# Shaping a minibinder against a phosphopantetheinyl transferase

The starting design is a 73-residue, largely helical minibinder lying against a bacterial protein of the 4'-phosphopantetheinyl transferase superfamily. Every structure and binding outcome here comes from computation rather than measurement.

Target: MNNRNPIYPVILPVPKNSRKQLAREKVQALRHRAREALEISAQKSGVVLGELKKNKNGAPLPFNGIYWSLTHKSKYVAAVICPEQIGIDIEEIRPCPEPLFDKIADSREWSLIDDNKFKSFFRYWTSKEATLKAVGTGLAELSKCHIESVIDDSHLITQHRGVRFHIEHHFFKGHIASIVKNSFQIIWTLLDESGSAGLSKL

Starting binder: MSFDFNFGLDEEFLEAIKEALEERGIESEQEVEELVEMVYLMDGLDPEEFEDLFEEDEEEAVEMLKKALEILN

A model of the two together, with the target as the first chain:
């Protein structure tokens, strides 16, 4: 019988800035906020953060055998620490152009799910993004990542080059986050702008 | 009451992107709206942020669009 320590993805809102910023400044602020989320995930995990380096292709490099993943969108960032390769991705559930459906998945994959069309799109997209982040190859291998099965409203299985990944979703505030769960218990935290835990109702 | 498909961009901006790609000889099989959405999916810059980048540094914005085209091809 295996006991797995939980992993602690942390979601933070991005404060709205009333002053116009340069695009680079906005991106830098998003990155800084995501690192704040990572610090909280590390604290919850009992991990002291090491130096956060990325390889030439932008993929996170582990520190002291500890892996990490960051993601950000305009309104939210998320981060997670894990003792194994990990990926997390966040998206706002929104209308998107119809042609993108066939670009992110094939007809067999779409036959596996019977749900709201755009919710399904972002379930699949965030699952594949999280998978590709965990393997470290990035979107260059999107065509080699497939939805193998849909387990329930919050779980599905991806497959990349013959390897299966168990994905868990977390829905919040019109957004979805997806994480490579595999055998870990996932304890999600959504904080408010001050960094206090929000009472999430999903 | 009019209905809006809210992809976050106005038509003048979409046309400016199309013109910037054409000036550089970049052929796109995709509509510009699809490219901008793919940039959002890939890089996390929402359409308003991407518009700001395009105005600030058109060459960097075009590089993001080229990467989106590679994914969509």
């Amino acid at each position: 019988m295996n006991n797995r320590n939980p992993i602690y993805p942390v979601i933070l809102p991005v404060p709205k800035n009333s002053r116009k910023q340069l695009a680079r400044e906005k991106v830098q602020a998003l990155r800084h906020r995501a690192r704040e989320a990572l610090e909280i995930s590390a604290q919850k995990s009992g991990v002291v953060l090491g130096e956060l380096k990325k390889n030439k292709n932008g993929a996170p490099l582990p520190f002291n055998g500890i892996y990490w993943s960051l993601t950000h969108k305009s309104k939210y960032v998320a981060a997670v620490i894990c003792p194994e390769q990990i990926g997390i991705d966040i998206e706002e559930i929104r209308p998107c152009p119809e042609p993108l459906f066939d670009k992110i998945a094939d007809s067999r994959e779409w036959s596996l799910i019977d749900d709201n069309k755009f919710k399904s799109f972002f379930r699949y997209w965030t699952s594949k993004e999280a998978t590709l982040k965990a393997v470290g190859t990035g979107l260059a291998e999107l065509s080699k990542c497939h939805i193998e099965s849909v387990i329930d409203d919050s779980h599905l299985i991806t497959q990349h080059r013959g390897v299966r990944f168990h994905i868990e979703h977390h829905f919040f505030k019109g957004h979805i986050a997806s994480i490579v769960k595999n055998s870990f218990q996932i304890i999600w935290t959504l904080l408010d702008e001050s960094g206090s835990a929000g009472l999430s109702k999903l | 009451m009019s209905f809006d498909f809210n992809f976050g961009l106005d038509e003048e901006f979409l046309e400016a992107i199309k013109e910037a790609l054409e000036e550089r000889g970049i052929e796109s099989e995709q509509e510009v709206e699809e490219l901008v959405e793919m940039v959002y999916l890939m890089d996390g810059l929402d359409p308003e942020e991407f518009e700001d980048l395009f105005e600030e540094d058109e060459e960097e914005a075009v590089e993001m669009l080229k990467k989106a085209l590679e994914i969509l091809n």

The binder's helix 2 runs past target R94, P97 and L100 and reaches the aromatic rings of F121, F122 and W125. The following loop meets target S74, helix 3 lies against the target helix bearing A23 and K26, and helix 4 touches target K103 and L139. Below, changed residues are always the binder's, and the residues they contact are the target's.

## Helix 4 and the face of helix 2

Trial 1 makes M64->Y in helix 4, where methionine has no lasting contact with the target. Predicted affinity is maintained relative to the starting design. The tyrosine finds no steady partner either, which probably explains the indifference, and the change is not kept.

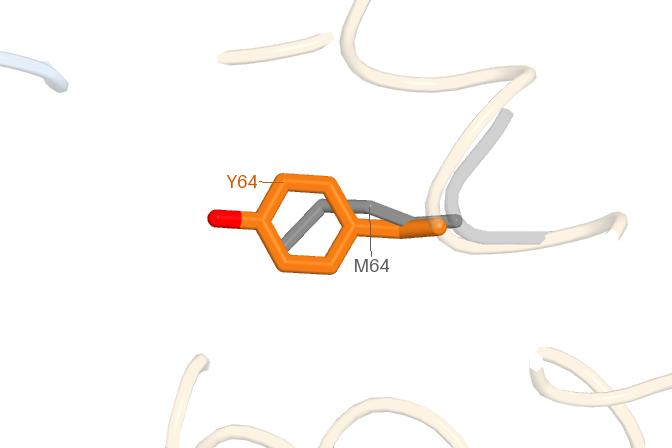
M64->Y, with no target residue near enough to draw; close-ups show old side chains in gray, new ones in orange and target residues in blue. Throughout, dashed lines are the polar contacts of just the one model drawn; the text counts only contacts that most of the models share.

Trial 2 combines E34->K/L41->F/E49->Y. E34 rests on P97 and P99, L41 sits against F121, F122 and W125, and E49 hydrogen-bonds to S74. The model expects binding to fall sharply. The binder shifts: K34 loses contact, F41 leaves the aromatic cluster for P97 and a backbone hydrogen bond to R94, and Y49 meets L30. Binder E37 also loses its salt bridge to R94. Phenylalanine may be too bulky, but the three changes cannot be separated.

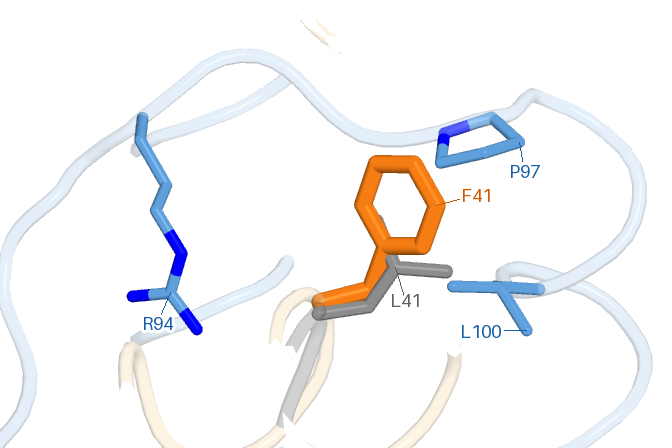
L41->F with target R94, P97 and L100, the old binder overlaid on the new pose.

Trial 3 tests L41->V alone, shortening the side chain that meets the aromatic cluster. Should it be adopted, the target is predicted to be held far more weakly. No reliable pose emerges. Valine is also hydrophobic, so leucine's reach and shape seem to matter.

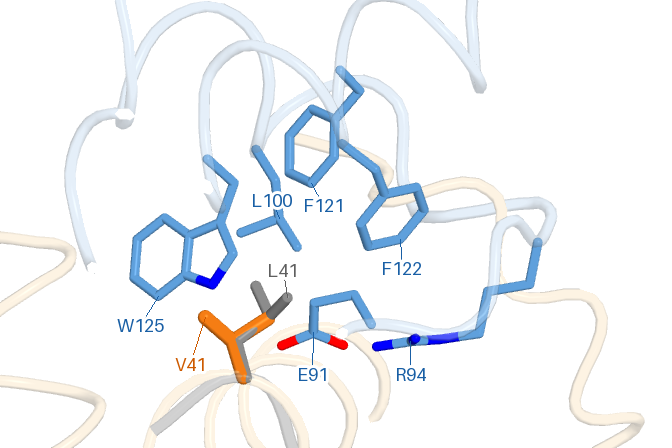
L41->V overlaid on the earlier pose, near target F121, F122 and W125.

Trial 4 makes E34->R/E37->R/L41->I. Besides the proline and aromatic contacts of positions 34 and 41, this involves E37, which pairs with R94 and lies against C96, P97 and L100. The binder ends up binding far worse in the prediction, with no dependable placement. Arginine at 37 would face a like charge, and isoleucine branches closer to the backbone than leucine; either could contribute.

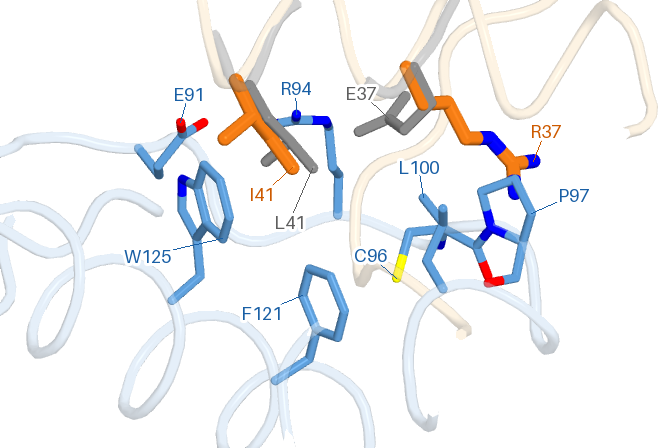
L41->I and E37->R overlaid on the earlier pose, near target R94, F121 and W125.

## Helix 3 and its neighbors

Trial 5 makes L53->Y, where leucine touches only A23. The variant is predicted to engage the target more strongly than the starting design does. Tyrosine spans A23, R24 and V27, and this broader cover of the target helix probably outweighs the contacts lost by binder F7 and L45. It becomes the best design so far.

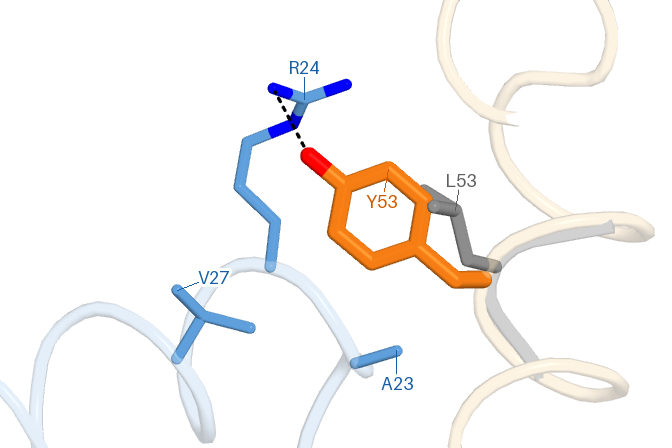
L53->Y with target A23, R24 and V27.

Trial 6 tries Y40->E/D46->N/Y53->F. Y40 leans on K73 and R94 and hydrogen-bonds to E92, D46 hydrogen-bonds to S74, and Y53 covers A23, R24 and V27. Predicted affinity is maintained against the best design so far. E40 forms a salt bridge with R94, N46 preserves the hydrogen bond, and F53 retains only A23. Gains and losses may cancel, and none of the changes is kept.

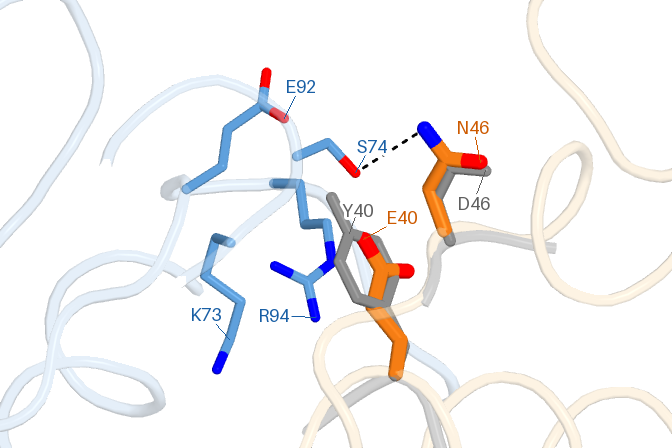
Y40->E and D46->N with target K73, S74, E92 and R94.

Trial 7 makes I71->V in helix 4, where isoleucine touches L139. The model expects binding to hold. Valine still reaches L139, suggesting that the extra carbon is dispensable, although binder D52 loses its salt bridge to K26. I71 stays.

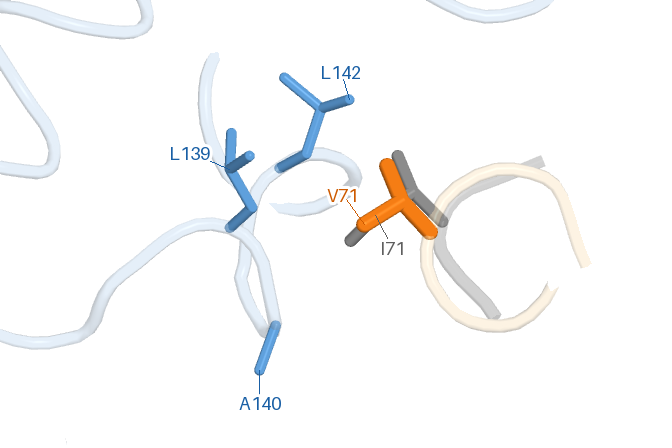
I71->V with target L139, A140 and L142.

Trial 8 makes E56->K. The glutamate lies against L22 and A23 and hydrogen-bonds to the backbone of A23 and R24. With this change, the target is predicted to be held more weakly. Lysine only grazes L22. A carboxylate can accept hydrogen bonds from exposed backbone NH groups near the start of a helix, while lysine cannot, which likely explains the loss.

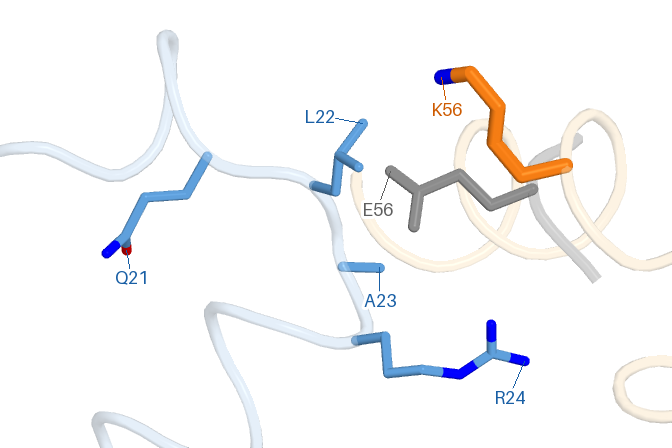
E56->K with target Q21, L22, A23 and R24.

## Helix 2 and the flanking loops

Trial 9 makes E37->G, removing the side chain that pairs with R94 and covers C96, P97 and L100. The binder ends up with far worse predicted binding. Glycine merely brushes L100, and binder Y40 and L72 lose contacts too. The missing salt bridge and packing are likely causes, perhaps compounded by glycine's tendency to loosen helices.

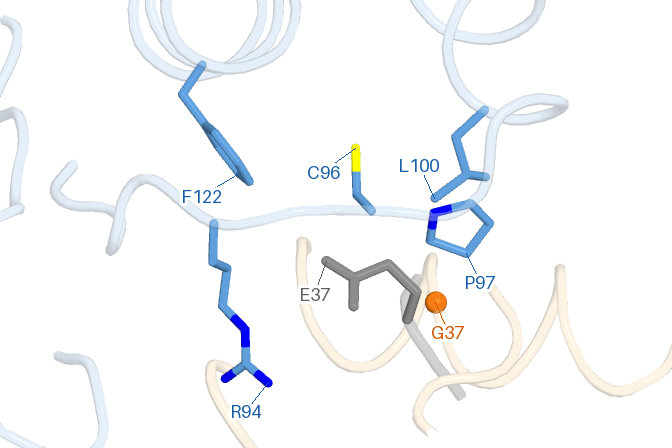
E37->G with target R94, C96, P97 and L100.

Trial 10 combines Y40->E/L41->S/L72->V. Y40 contacts K73, E92 and R94, L41 meets the aromatic cluster, and L72 touches L100 and K103. This variant is predicted to engage the target far less strongly than the best design so far. Its placement is uncertain. Since E40 is tolerated in trial 6, the small polar serine is the likeliest cause, though V72 may contribute.

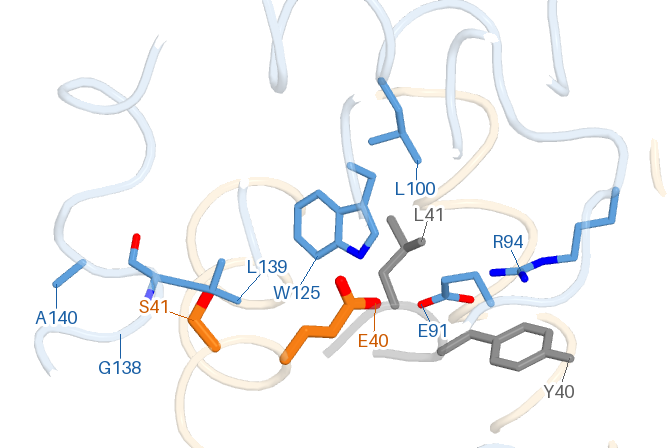
L41->S and Y40->E overlaid on the earlier pose, near target R94, L100 and W125.

Trial 11 makes three loop changes, F3->E/F5->R/L45->R. F3 has no stable contact, F5 rests on C96 and P97, and L45 skims V27. Predicted affinity decreases. E3 and R5 find no partners, R45 still only skims V27, and hydrogen bonds from binder Y40 to E92 and E49 to S74 disappear. Losing the ring at position 5 is one plausible cause.

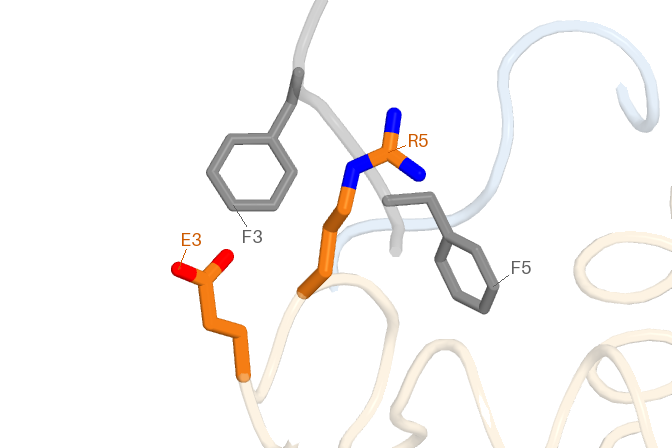
F5->R and F3->E, the old binder overlaid on the new pose, with no target residue near enough to draw.

Trial 12 makes E34->T/Y40->D/E49->I. E34 rests on P97 and P99, Y40 contacts K73, E92 and R94, and E49 hydrogen-bonds to S74. The model expects binding to rise. T34 settles on L100, and D40 forms salt bridges with both K73 and R94, despite the like charge of nearby E91. I49 lightly touches S74 and the helix from A23 to L30, while binder M38 gains W125. The charge pairing is an attractive explanation, but no change is isolated. All three join Y53 in the best design so far.

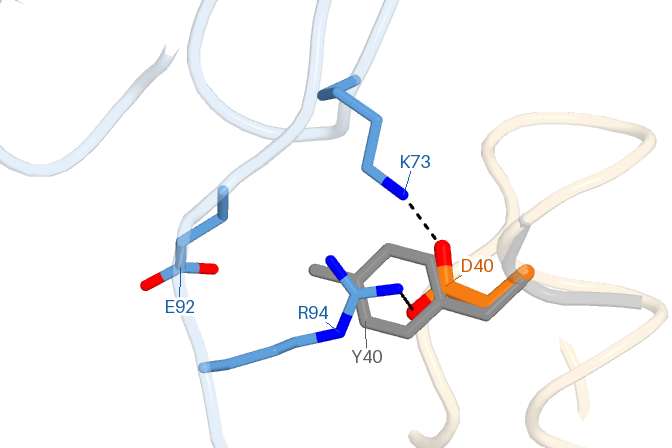
Y40->D with target K73, E92 and R94.

## The aromatic cluster and the rim

Trial 13 makes L41->E, at the position facing F121, F122 and W125. Should it be adopted, the target is expected to be held far more weakly. The prediction offers no trustworthy pose. Burying a carboxylate among aromatic rings probably costs too much lost hydration.

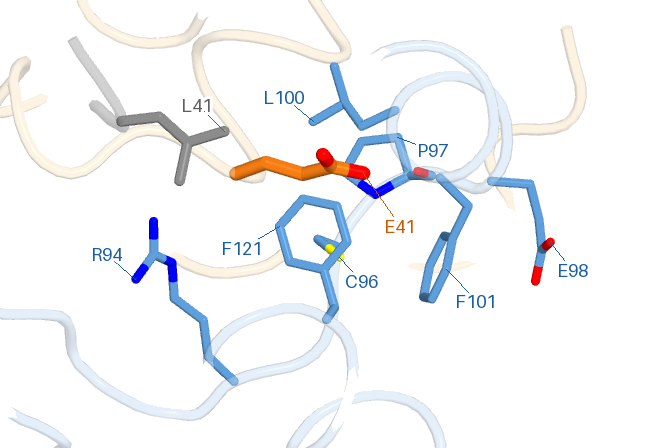
L41->E overlaid on the earlier pose, near target R94, L100 and F121.

Trial 14 combines F5->Y/Q30->E/I71->V. F5 touches C96, Q30 grazes P99, and I71 meets L139. The binder is predicted to bind about as well as before. Y5 brushes P95 and F118, E30 pairs with K103, and V71 retains L139. The new salt bridge may be too exposed to water to add much. The changes are not kept.

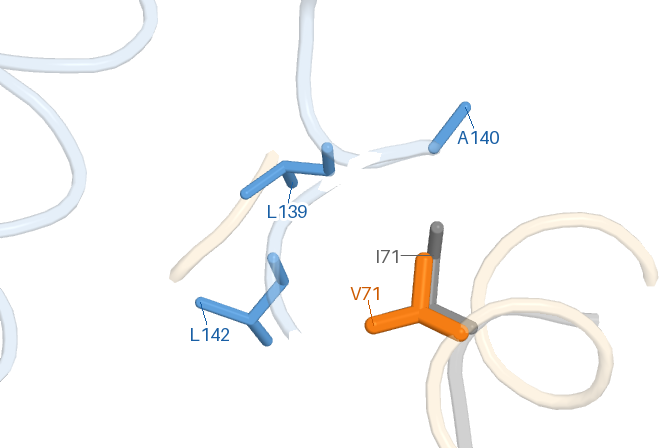
I71->V with target L139, A140 and L142.

Trial 15 makes M38->L/L41->R/D46->N. M38 touches W125, L41 sits in the aromatic cluster, and D46 hydrogen-bonds to S74. The variant is predicted to engage the target far less strongly than the best design so far. L38 turns to L100, and N46 only grazes S74. R41 retains F122 and W125 and pairs with E91, but comes close to the positive K73 and R94, while binder E37 loses packing. Charge at 41 again looks unsuitable, though the other changes may share the blame.

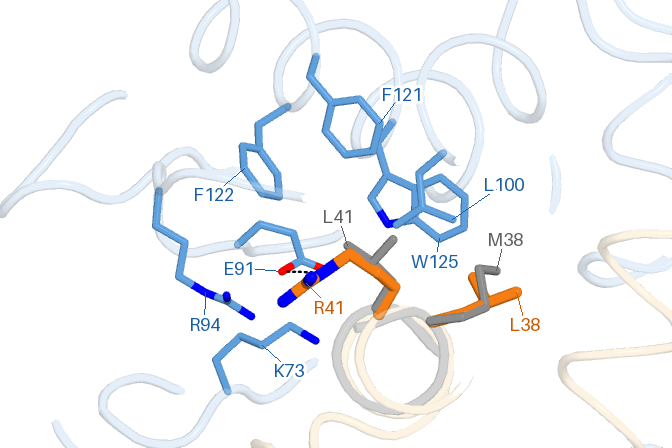
L41->R and M38->L with target K73, E91, R94, L100 and the aromatic cluster.

Trial 16 tests F5->Y alone, where phenylalanine touches C96. Predicted affinity is maintained. Tyrosine only brushes P97, suggesting that this edge position accepts either ring. F5 stays.

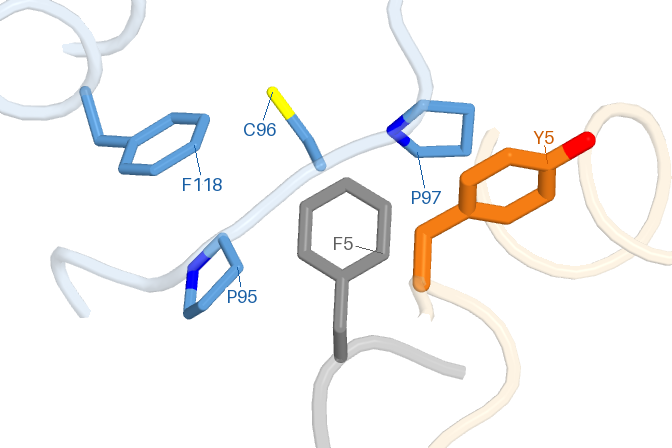
F5->Y with target P95, C96, P97 and F118.

Trial 17 makes E37->S/L45->E/D52->W. E37 pairs with R94 and covers C96, P97 and L100, L45 skims V27, and D52 pairs with K26. The model expects binding to fall steeply. S37 retains only P97, E45 grazes V27, H72 and K73, and W52 lies on A23 and K26. Both salt bridges are gone, and trial 9 suggests that losing E37 could suffice.

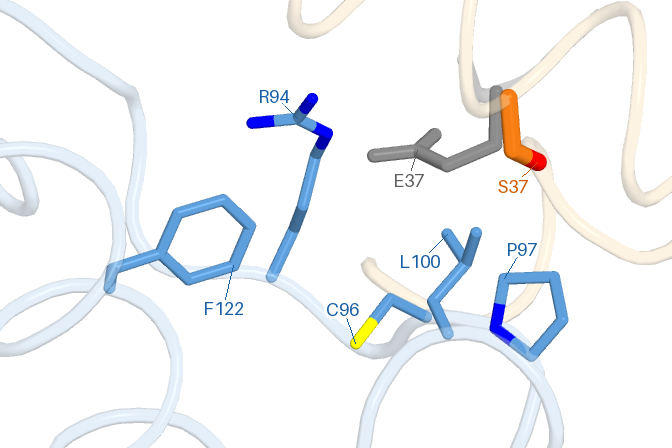
E37->S with target R94, C96, P97, L100 and F122.

Trial 18 revisits M64->Y, with methionine still lacking a steady partner. The target is predicted to be held about equally tightly. Tyrosine just reaches R31, apparently too lightly to matter, so M64 stays.

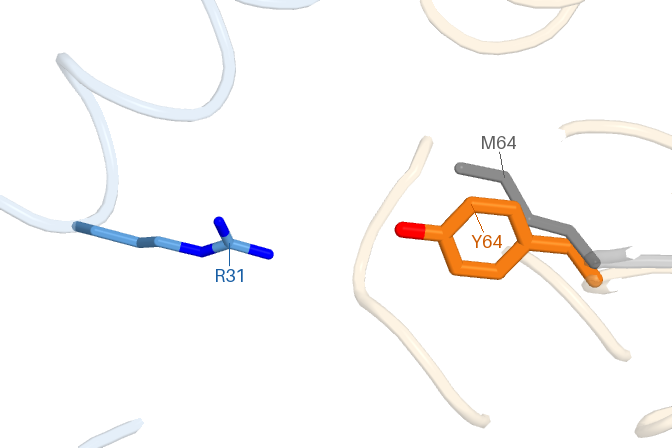
M64->Y with target R31.

## The whole interface

The best design overall comes from trial 12 and carries E34->T/Y40->D/E49->I/L53->Y. Its interface is confidently modelled, and its predicted binding is far better than the starting design's.

Final binder: MSFDFNFGLDEEFLEAIKEALEERGIESEQEVETLVEMVDLMDGLDPEIFEDYFEEDEEEAVEMLKKALEILN

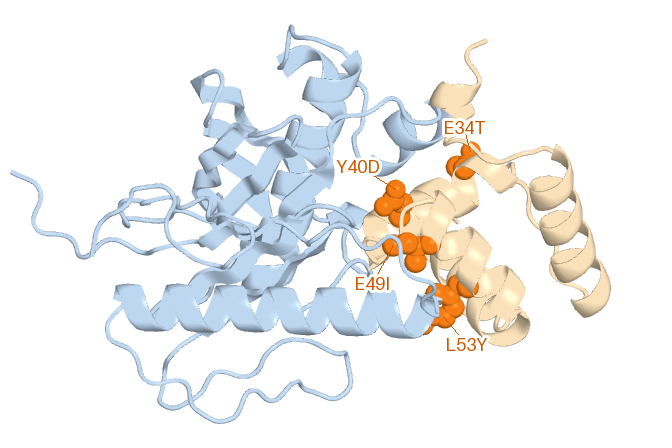
The final complex, with the target pale blue, the binder pale orange and side chains that differ from the start as orange spheres.

The predictions favor leucine at binder position 41, against target F121, F122 and W125, and glutamate at 37, pairing with R94 and covering C96 to L100. They also favor tyrosine at 53 along the target's A23 helix, and glutamate at 56 to hydrogen-bond with its backbone. Aspartate at 40, between target K73 and R94, is favored together with T34 and I49. Binder position 5 takes phenylalanine or tyrosine, 71 takes isoleucine or valine, and 64 appears to matter little.

The predictions argue against shortening or charging position 41, and every other replacement tried there also belongs to a much weaker predicted binder. They likewise disfavor stripping away the glutamate at 37 or reversing the charge at 56.